Fitting a minibinder to a Nitrospirota methyltransferase

The site on this SAM-dependent methyltransferase from Nitrospirota poses a problem of mixed chemistry. Greasy side chains lie among acids, histidines and exposed loop backbone, so a binder has to cover nonpolar surface without leaving polar groups cut off from both water and partners. Our candidate is a helical minibinder of 89 residues. Every structure and binding effect here is computed by a predictive model rather than measured.

Target sequence: MTFRDFMSAALFHETHGFYTQAPSIGSSAGPFDTSAKFSAFGFGVAQAITQAAQVIGGPLRVLELGGGTGQLGACMTSFLAIPHDYVVLETSSGLRAKQAEKGLKTVKILKGLQPTATVVFGNEVLDALPVHRVMGLANEEVCELFVDLDENGELCEQPGELSTPELHQRLHQEHIHLGRGQIAEVCLEIRPFFQELWRVVNPGYIIFVDYGDKASNIYSYRHRNGTLRSYYQQQQIHDPFFAVGQQDMTADVDFTAVISEATALGLELAGWTSQGAWLTNLGIQNYVGTEKDSVSRQQEVNLLTGKASLGSAFDVLMFKTPGLPDGPGLHPVDERDLSNFHQT

Starting binder: MKEKARKILELLKKGKSDEDAEEVYKLMKELAKELPGKEKPRVENLGATYFVINDVYSTGSSPNDEFSEELLERLIKRMEKFLEDLLKR

Predicted complex (target, then binder):
Amino acid sequence: MTFRDFMSAALFHETHGFYTQAPSIGSSAGPFDTSAKFSAFGFGVAQAITQAAQVIGGPLRVLELGGGTGQLGACMTSFLAIPHDYVVLETSSGLRAKQAEKGLKTVKILKGLQPTATVVFGNEVLDALPVHRVMGLANEEVCELFVDLDENGELCEQPGELSTPELHQRLHQEHIHLGRGQIAEVCLEIRPFFQELWRVVNPGYIIFVDYGDKASNIYSYRHRNGTLRSYYQQQQIHDPFFAVGQQDMTADVDFTAVISEATALGLELAGWTSQGAWLTNLGIQNYVGTEKDSVSRQQEVNLLTGKASLGSAFDVLMFKTPGLPDGPGLHPVDERDLSNFHQT
Amino acid sequence: MKEKARKILELLKKGKSDEDAEEVYKLMKELAKELPGKEKPRVENLGATYFVINDVYSTGSSPNDEFSEELLERLIKRMEKFLEDLLKR
């Protein structure tokens, strides 16, 4: 089977997928350290939504992509003073139940939603999309790594012919040449994902916070073994075939591909910045405020914005519908501007 | 332990349905709790691996359905061998 199909089943199976079974996802006791567990992050994102609402005008849908335990959504809604309709898109029935316990409206699919003024927010959504794994061959050719059984009946990867020509087309469009034995992850789920969002956002902003980079850095030789990460019981492991359905899997987001697919549909790139810079520009320091818990609140802000911590580990990638100004918390275009980005 | 192993063997011979695959996974997980130290996580993972591969096979969403069917059959044979050896203990 393809690694994409294995990863999809292992993470998202309705009854036994990791995200379906893991009741501790997005909590302080969960297997992950995530910005979404901190009230300061919810405050910062709420400021972005409030500023977007001032630009768009009128009542606003807030669409959270992947809600975890509902902690971020509950936190954000407590800071939102604007009229809004808060909806979580969540495929996991177990996670939808936890989100509903926190008073959040949930949907499994976007099909029933009407087009309206919307701000979309996704935290660590794109890095969990199922990926193919590929390997460079001689003469700049590429094979795919399939999931198979070895002689001992253990899960392994086996090289084979590409399952779809889209894999080669993606690497070619991005001017990527994999060296012999160089392994990479390729996500082909980006276009279908944006096609659904494009239908329901009219007008609005789409905001991603995730771990990613431009294609030339994702596919560089320092990543010659790929960017796939596995986490089991709060520990990073190096085996995607260990504790199947009980581990998280992520791959670094190819932001070149995300921008290319979104803009091909008619969305505009509003900007790309670090999480730390974005939250700082949104006035996250105001969360610390006054009085009794200011020290612990300052520690949260420092963790989320710090260059040696979450502030530089995550980037913010923002899109807008045509005719809107640049999005909330963005600076004027920096050294990662659109012209430099497309030349990778 | 041996009753669970016999029941799993019966299900593997008969069922590729979603209901039978879920029962195999559940019984494999319960069986693993009755096994010593290092065997527990391996048997749990074997049950989970069966469930994942059976899901990909039964959905028909894999771009290589013949390969997924062959993979599932090889996994079943490995599981049957393990369970038969367990019944000999």

In the starting model, binder helix 2 meets target H16. Helix 3 lies against the target's N-terminal region and its loop at F241 to V244, while helix 4 reaches the strand carrying target D148 and L149. Each round mutates the current lead, which is initially this design.

Round 1. The mutations E22R, Y25S and I53R together are predicted to impair binding severely. In the current lead, E22 and Y25 on helix 2 rest against target H16, with E22 also hydrogen bonding to it, and I53 on helix 3 touches target M1. The variant cannot be placed reliably, so its contacts are unknown. Losing an aromatic ring or putting charge on a greasy patch could be responsible, but the effects cannot be separated. The lead is unchanged.

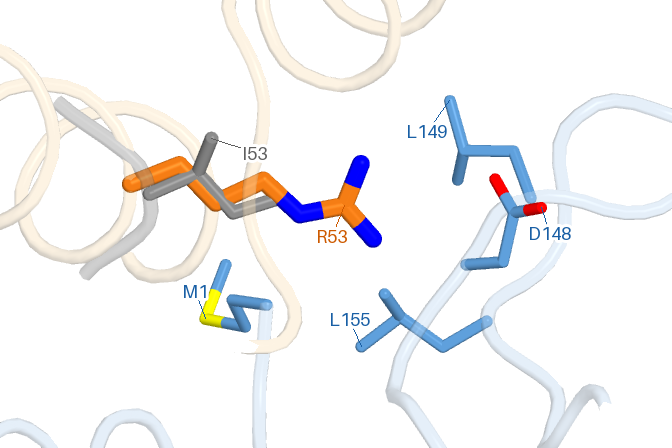
I53R, with the variant laid onto the earlier design's pose, shows the old side chain in gray, the new one in orange, and target M1, D148, L149 and L155 in blue. These views use one predicted model apiece and draw its polar contacts as dashes; some don't hold up in repeat predictions, and the text doesn't count them.

Round 2. With E22Y, F51E and V56R, the design is predicted to bind far more weakly. Besides replacing a partner of target H16, this puts charges at two nonpolar positions on helix 3: F51, which lies against target H13 and H16, and V56, which meets target M1 and D5. No dependable complex emerges, perhaps because those charges are costly to bury. All three mutations are dropped.

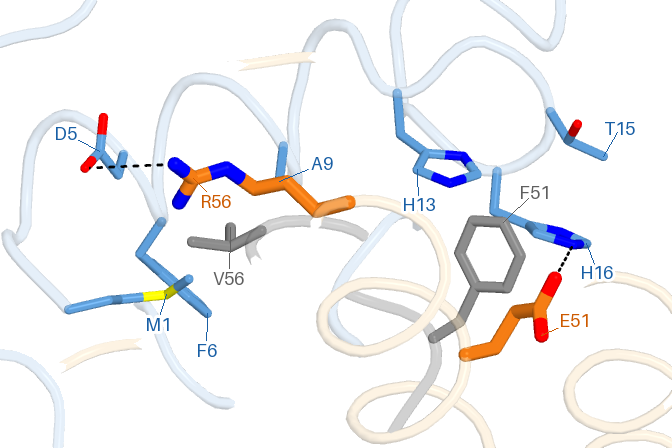
V56R and F51E are shown with target residues including M1, D5, H13 and H16.

Round 3. R74Y alone is predicted to impair binding sharply. R74, on helix 4, forms a salt bridge with target D148. Tyrosine can donate a hydrogen bond but has no positive charge to offer the acid, which may be why the model finds no convincing placement. Arginine stays.

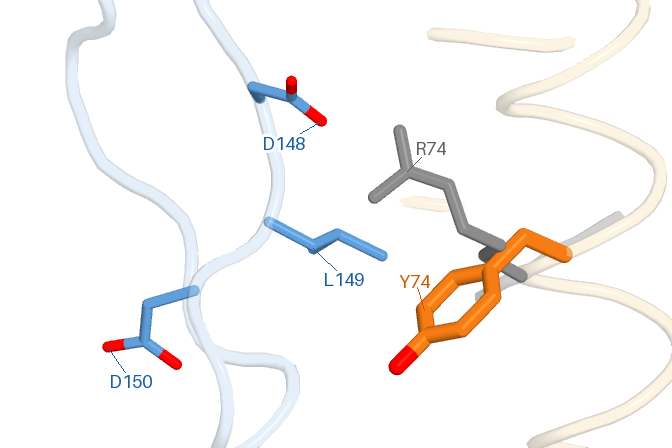
R74Y is shown beside target D148, L149 and D150.

Round 4. The R74I variant is predicted to bind much more weakly. Isoleucine might seem a match for nearby target L149, but it can neither pair with the charge of target D148 nor hydrogen bond to it. The binder's position is again uncertain, and the mutation is discarded.

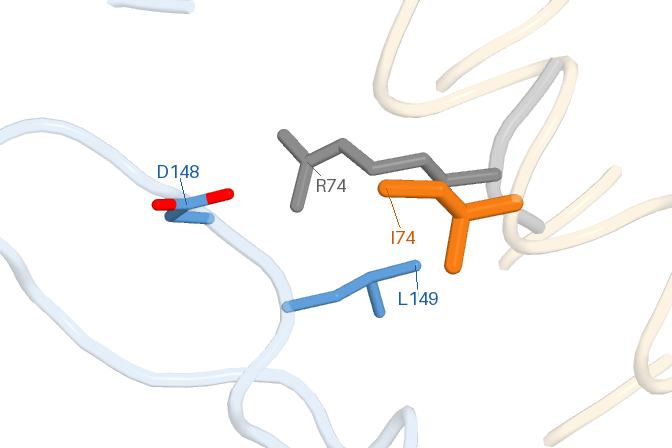
R74I is shown beside target D148 and L149.

Round 5. R74H is predicted to impair binding greatly. Histidine is polar, but it is shorter than arginine and mostly uncharged at neutral pH, and it too yields no trustworthy complex. Three quite different replacements faring alike suggest that the salt bridge to target D148 matters. The starting design remains the current lead.

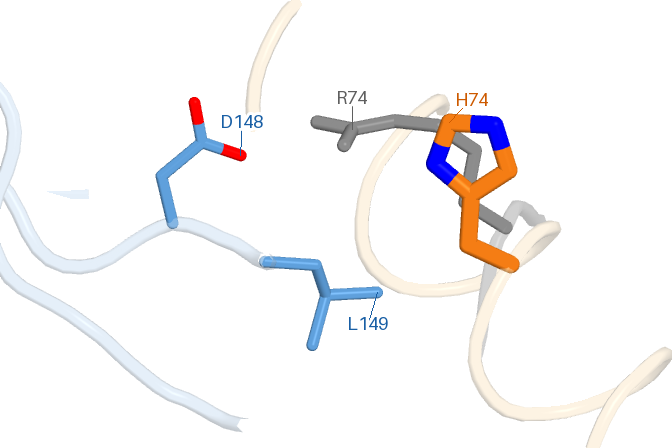
R74H is shown beside target D148 and L149.

Round 6. With D65R, the binder is predicted to bind more tightly. Neither side chain at this helix 4 position keeps a steady hold on the target, so direct contacts do not explain the gain. Swapping an acid for a base may suit the site's acidic character from a distance. Elsewhere, binder N64 gains a hydrogen bond to target D5, and binder V52 and R74 settle against target M1 and L149, respectively. In exchange, V52 leaves target V244, and binder D55 and R78 lose their hydrogen bonds to target H13 and the G153 backbone. This variant becomes the current lead.

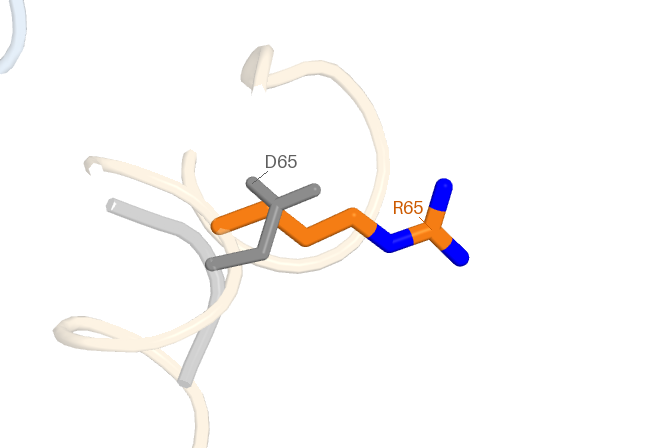
D65R is shown with no target residue near enough to draw.

Round 7. Combining L46I, F51Y and F67I is predicted to leave binding about the same. On helix 3, Y51 covers target H13 and H16 as phenylalanine does, and I46 gives up only a faint contact with target G153. On helix 4, F67 grazes target M1 and F146 in the current lead, and I67 still brushes M1. These look like mild swaps that preserve the main packing, and none is kept.

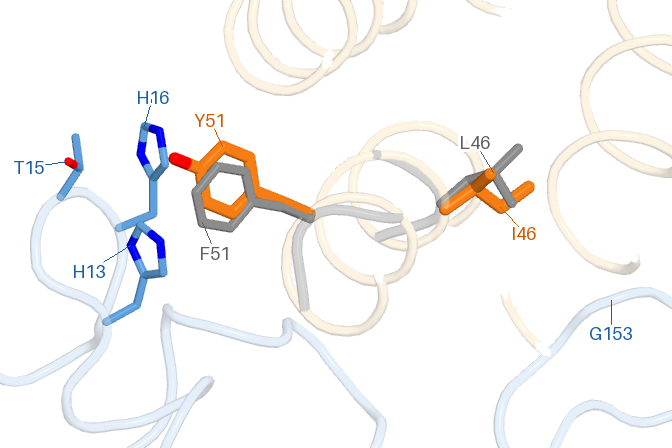
F51Y and L46I are shown with target H13, T15, H16 and G153.

Round 8. I53T, D55E and L71A give a design predicted to bind far more weakly. In the current lead, I53 and D55 on helix 3 lean on target L149 and H13, respectively, while L71 on helix 4 covers target D148 and L149. The variant has no reliable placement. Threonine and alanine would thin the nonpolar cover around L149, a plausible cause, though the longer acid at binder position 55 may contribute. The lead stands.

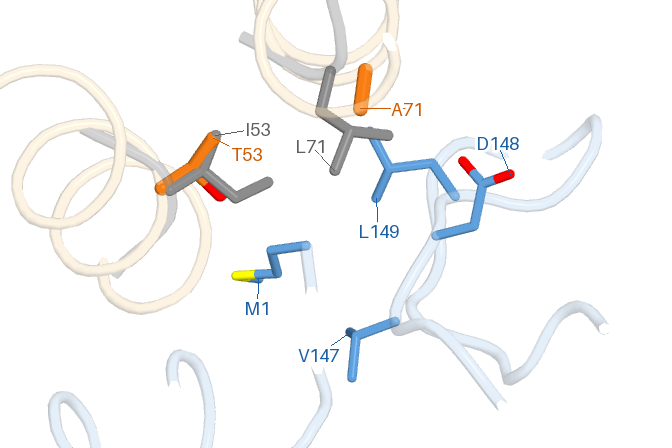
L71A and I53T, laid onto the earlier design's pose, are shown with target M1, V147, D148 and L149.

Round 9. The set N45T, L46F and F51Y is predicted to impair binding heavily. N45, on helix 3, hydrogen bonds to the backbone of target F241, A243 and V244, whereas the shorter threonine only skims F241. Binder positions 46 and 51 keep their contacts. Binder R74 loses its hold on target L149, although R78 gains packing against target N152 and G153. Since F51Y is tolerated in round 7, the lost asparagine bonds are the likeliest cause, but N45T is not tested alone. The set is rejected.

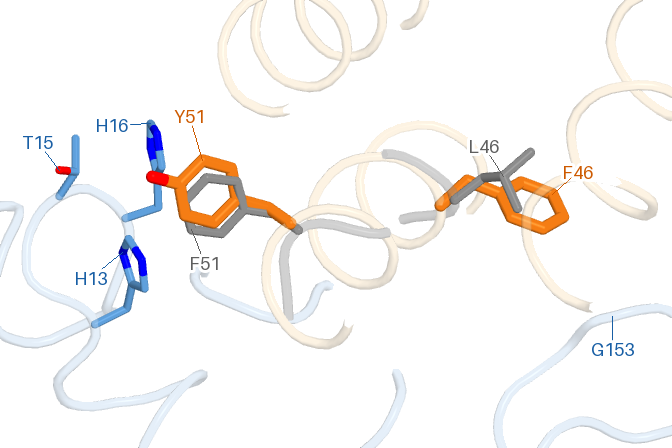
F51Y and L46F are shown with target H13, T15, H16 and G153.

Round 10. Carrying E22D, F51M and N64S, the design is predicted to bind more tightly. D22 retains the hydrogen bond to target H16, though not the packing, and flexible M51 takes over the contacts with target H13 and H16. On helix 4, S64 keeps asparagine's hydrogen bond to target D5, nestles against that residue, and adds bonds to the side chain and backbone of target T2. A small hydroxyl seems to fit this polar corner, although the credit belongs to the group. All three join D65R in the current lead.

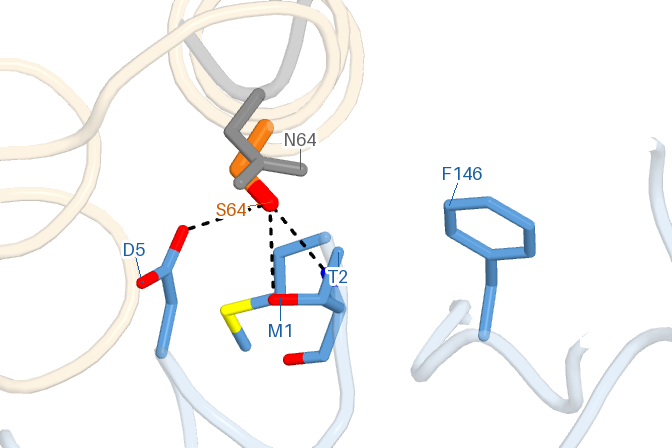
N64S is shown with target M1, T2, D5 and F146.

Round 11. R42I, V52Y and V56A, all on helix 3, are predicted to impair binding severely. V52 sits against target M1, F6 and A9. The bulkier tyrosine instead reaches target A9, A10, H13 and V244 and hydrogen bonds to the H16 backbone. A56 no longer holds target M1 and D5, and I42 loses a glancing contact with target E154. Binder N45 gains packing on target V244, but I53's packing and R74's hydrogen bond to target L149 disappear. The new contacts apparently cannot repay the losses around M1 and L149, and the lead stays.

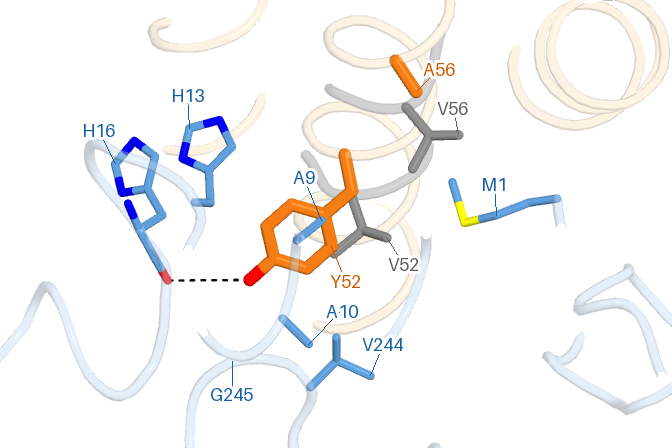
V52Y and V56A are shown with target residues including M1, A9, A10, H13, H16 and V244.

Round 12. The single mutant I53E is predicted to bind much more weakly. Isoleucine gives target L149 a nonpolar partner, while glutamate leaves the model without a credible complex. A carboxylate probably pays heavily for shedding water here. That reading fits the poor showing of arginine and threonine at this position, though both come with other mutations. Isoleucine is retained.

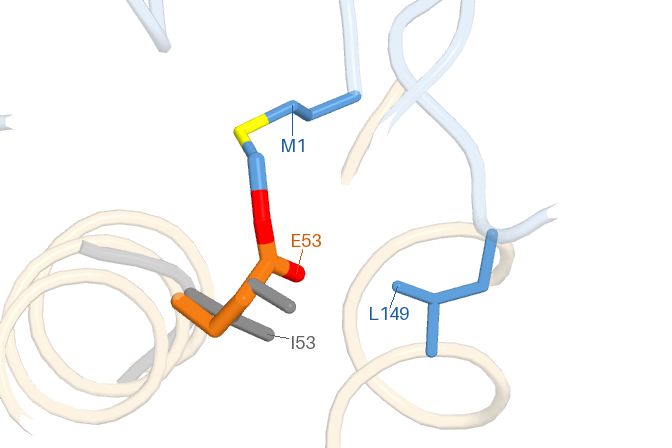
I53E is shown with target M1 and L149.

Round 13. Together, V52I, V56D and S61Y are predicted to impair binding greatly. I52 keeps target A9 but trades M1 and F6 for A10 and V244. D56 still touches target M1, yet puts a negative charge close to target D5. Binder loop position 61 makes no lasting contact either way. Binder S64 also loses its hydrogen bond to D5, and I53 slips off target L149. Repulsion between the acids is a reasonable suspect, as is extra bulk at position 52. Nothing carries forward.

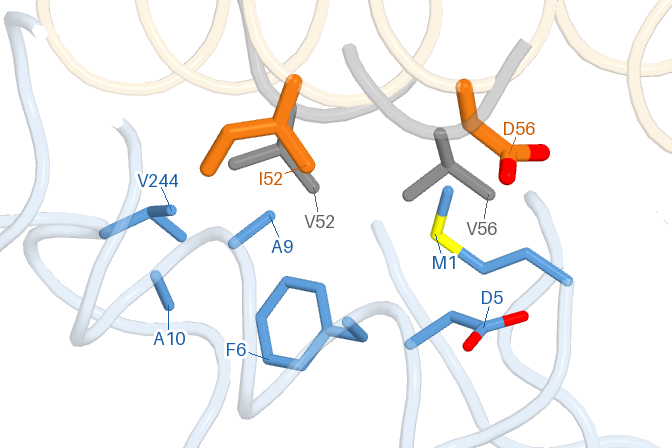
V52I and V56D are shown with target M1, D5, F6, A9, A10 and V244.

Round 14. K26E is predicted to make little difference to binding. Lysine and glutamate both just graze target H16 from helix 2, so the position is probably too peripheral for its charge to count. The mutation is not adopted.

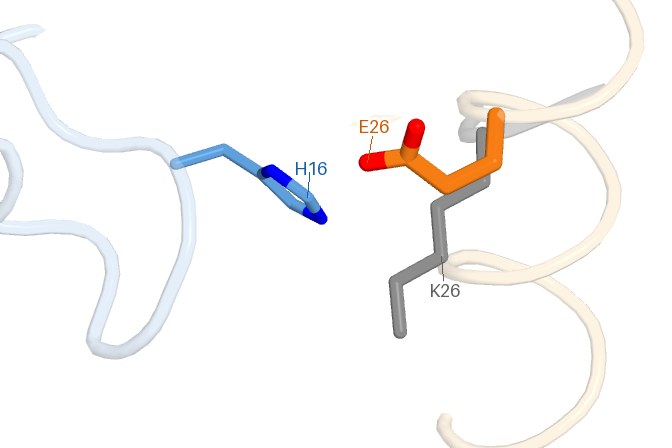
K26E is shown beside target H16.

The best design overall comes from round 10 and carries E22D, F51M, N64S and D65R. It is predicted to bind more tightly than the start, and its interface is modelled with confidence.

Final binder: MKEKARKILELLKKGKSDEDADEVYKLMKELAKELPGKEKPRVENLGATYMVINDVYSTGSSPSREFSEELLERLIKRMEKFLEDLLKR

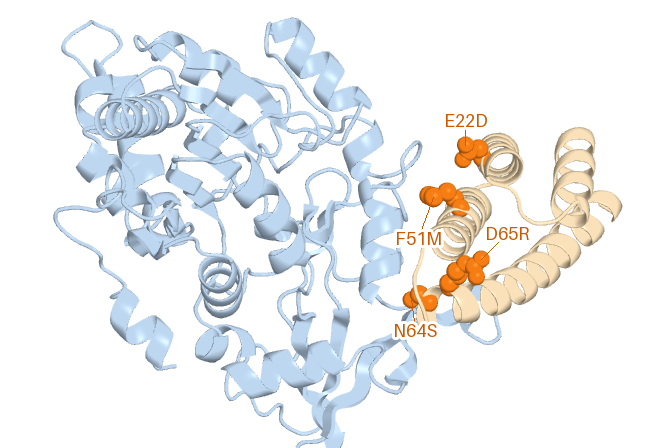
The whole final complex is shown with the target in pale blue, the binder in pale orange, and side chains that differ from the start as orange spheres.

So what does this target want? The predictions most clearly favor arginine at binder position 74, paired with target D148, and a nonpolar side chain such as isoleucine at 53, against target L149. With less certainty, because the mutations come in groups, they favor leucine at 71, compact valines at 52 and 56 over target M1, and asparagine at 45 to bond with the target's loop backbone.

The favored binder also has serine at 64 beside target T2 and D5, a hydrogen bond partner for target H16 at 22, and arginine rather than aspartate at 65. Binder position 51 accepts an aromatic ring or methionine against the target's histidines, and peripheral position 26 tolerates either charge. The predictions argue against removing the salt bridge, putting charges into the nonpolar contacts, greatly resizing the side chains there, or setting an acid next to target D5.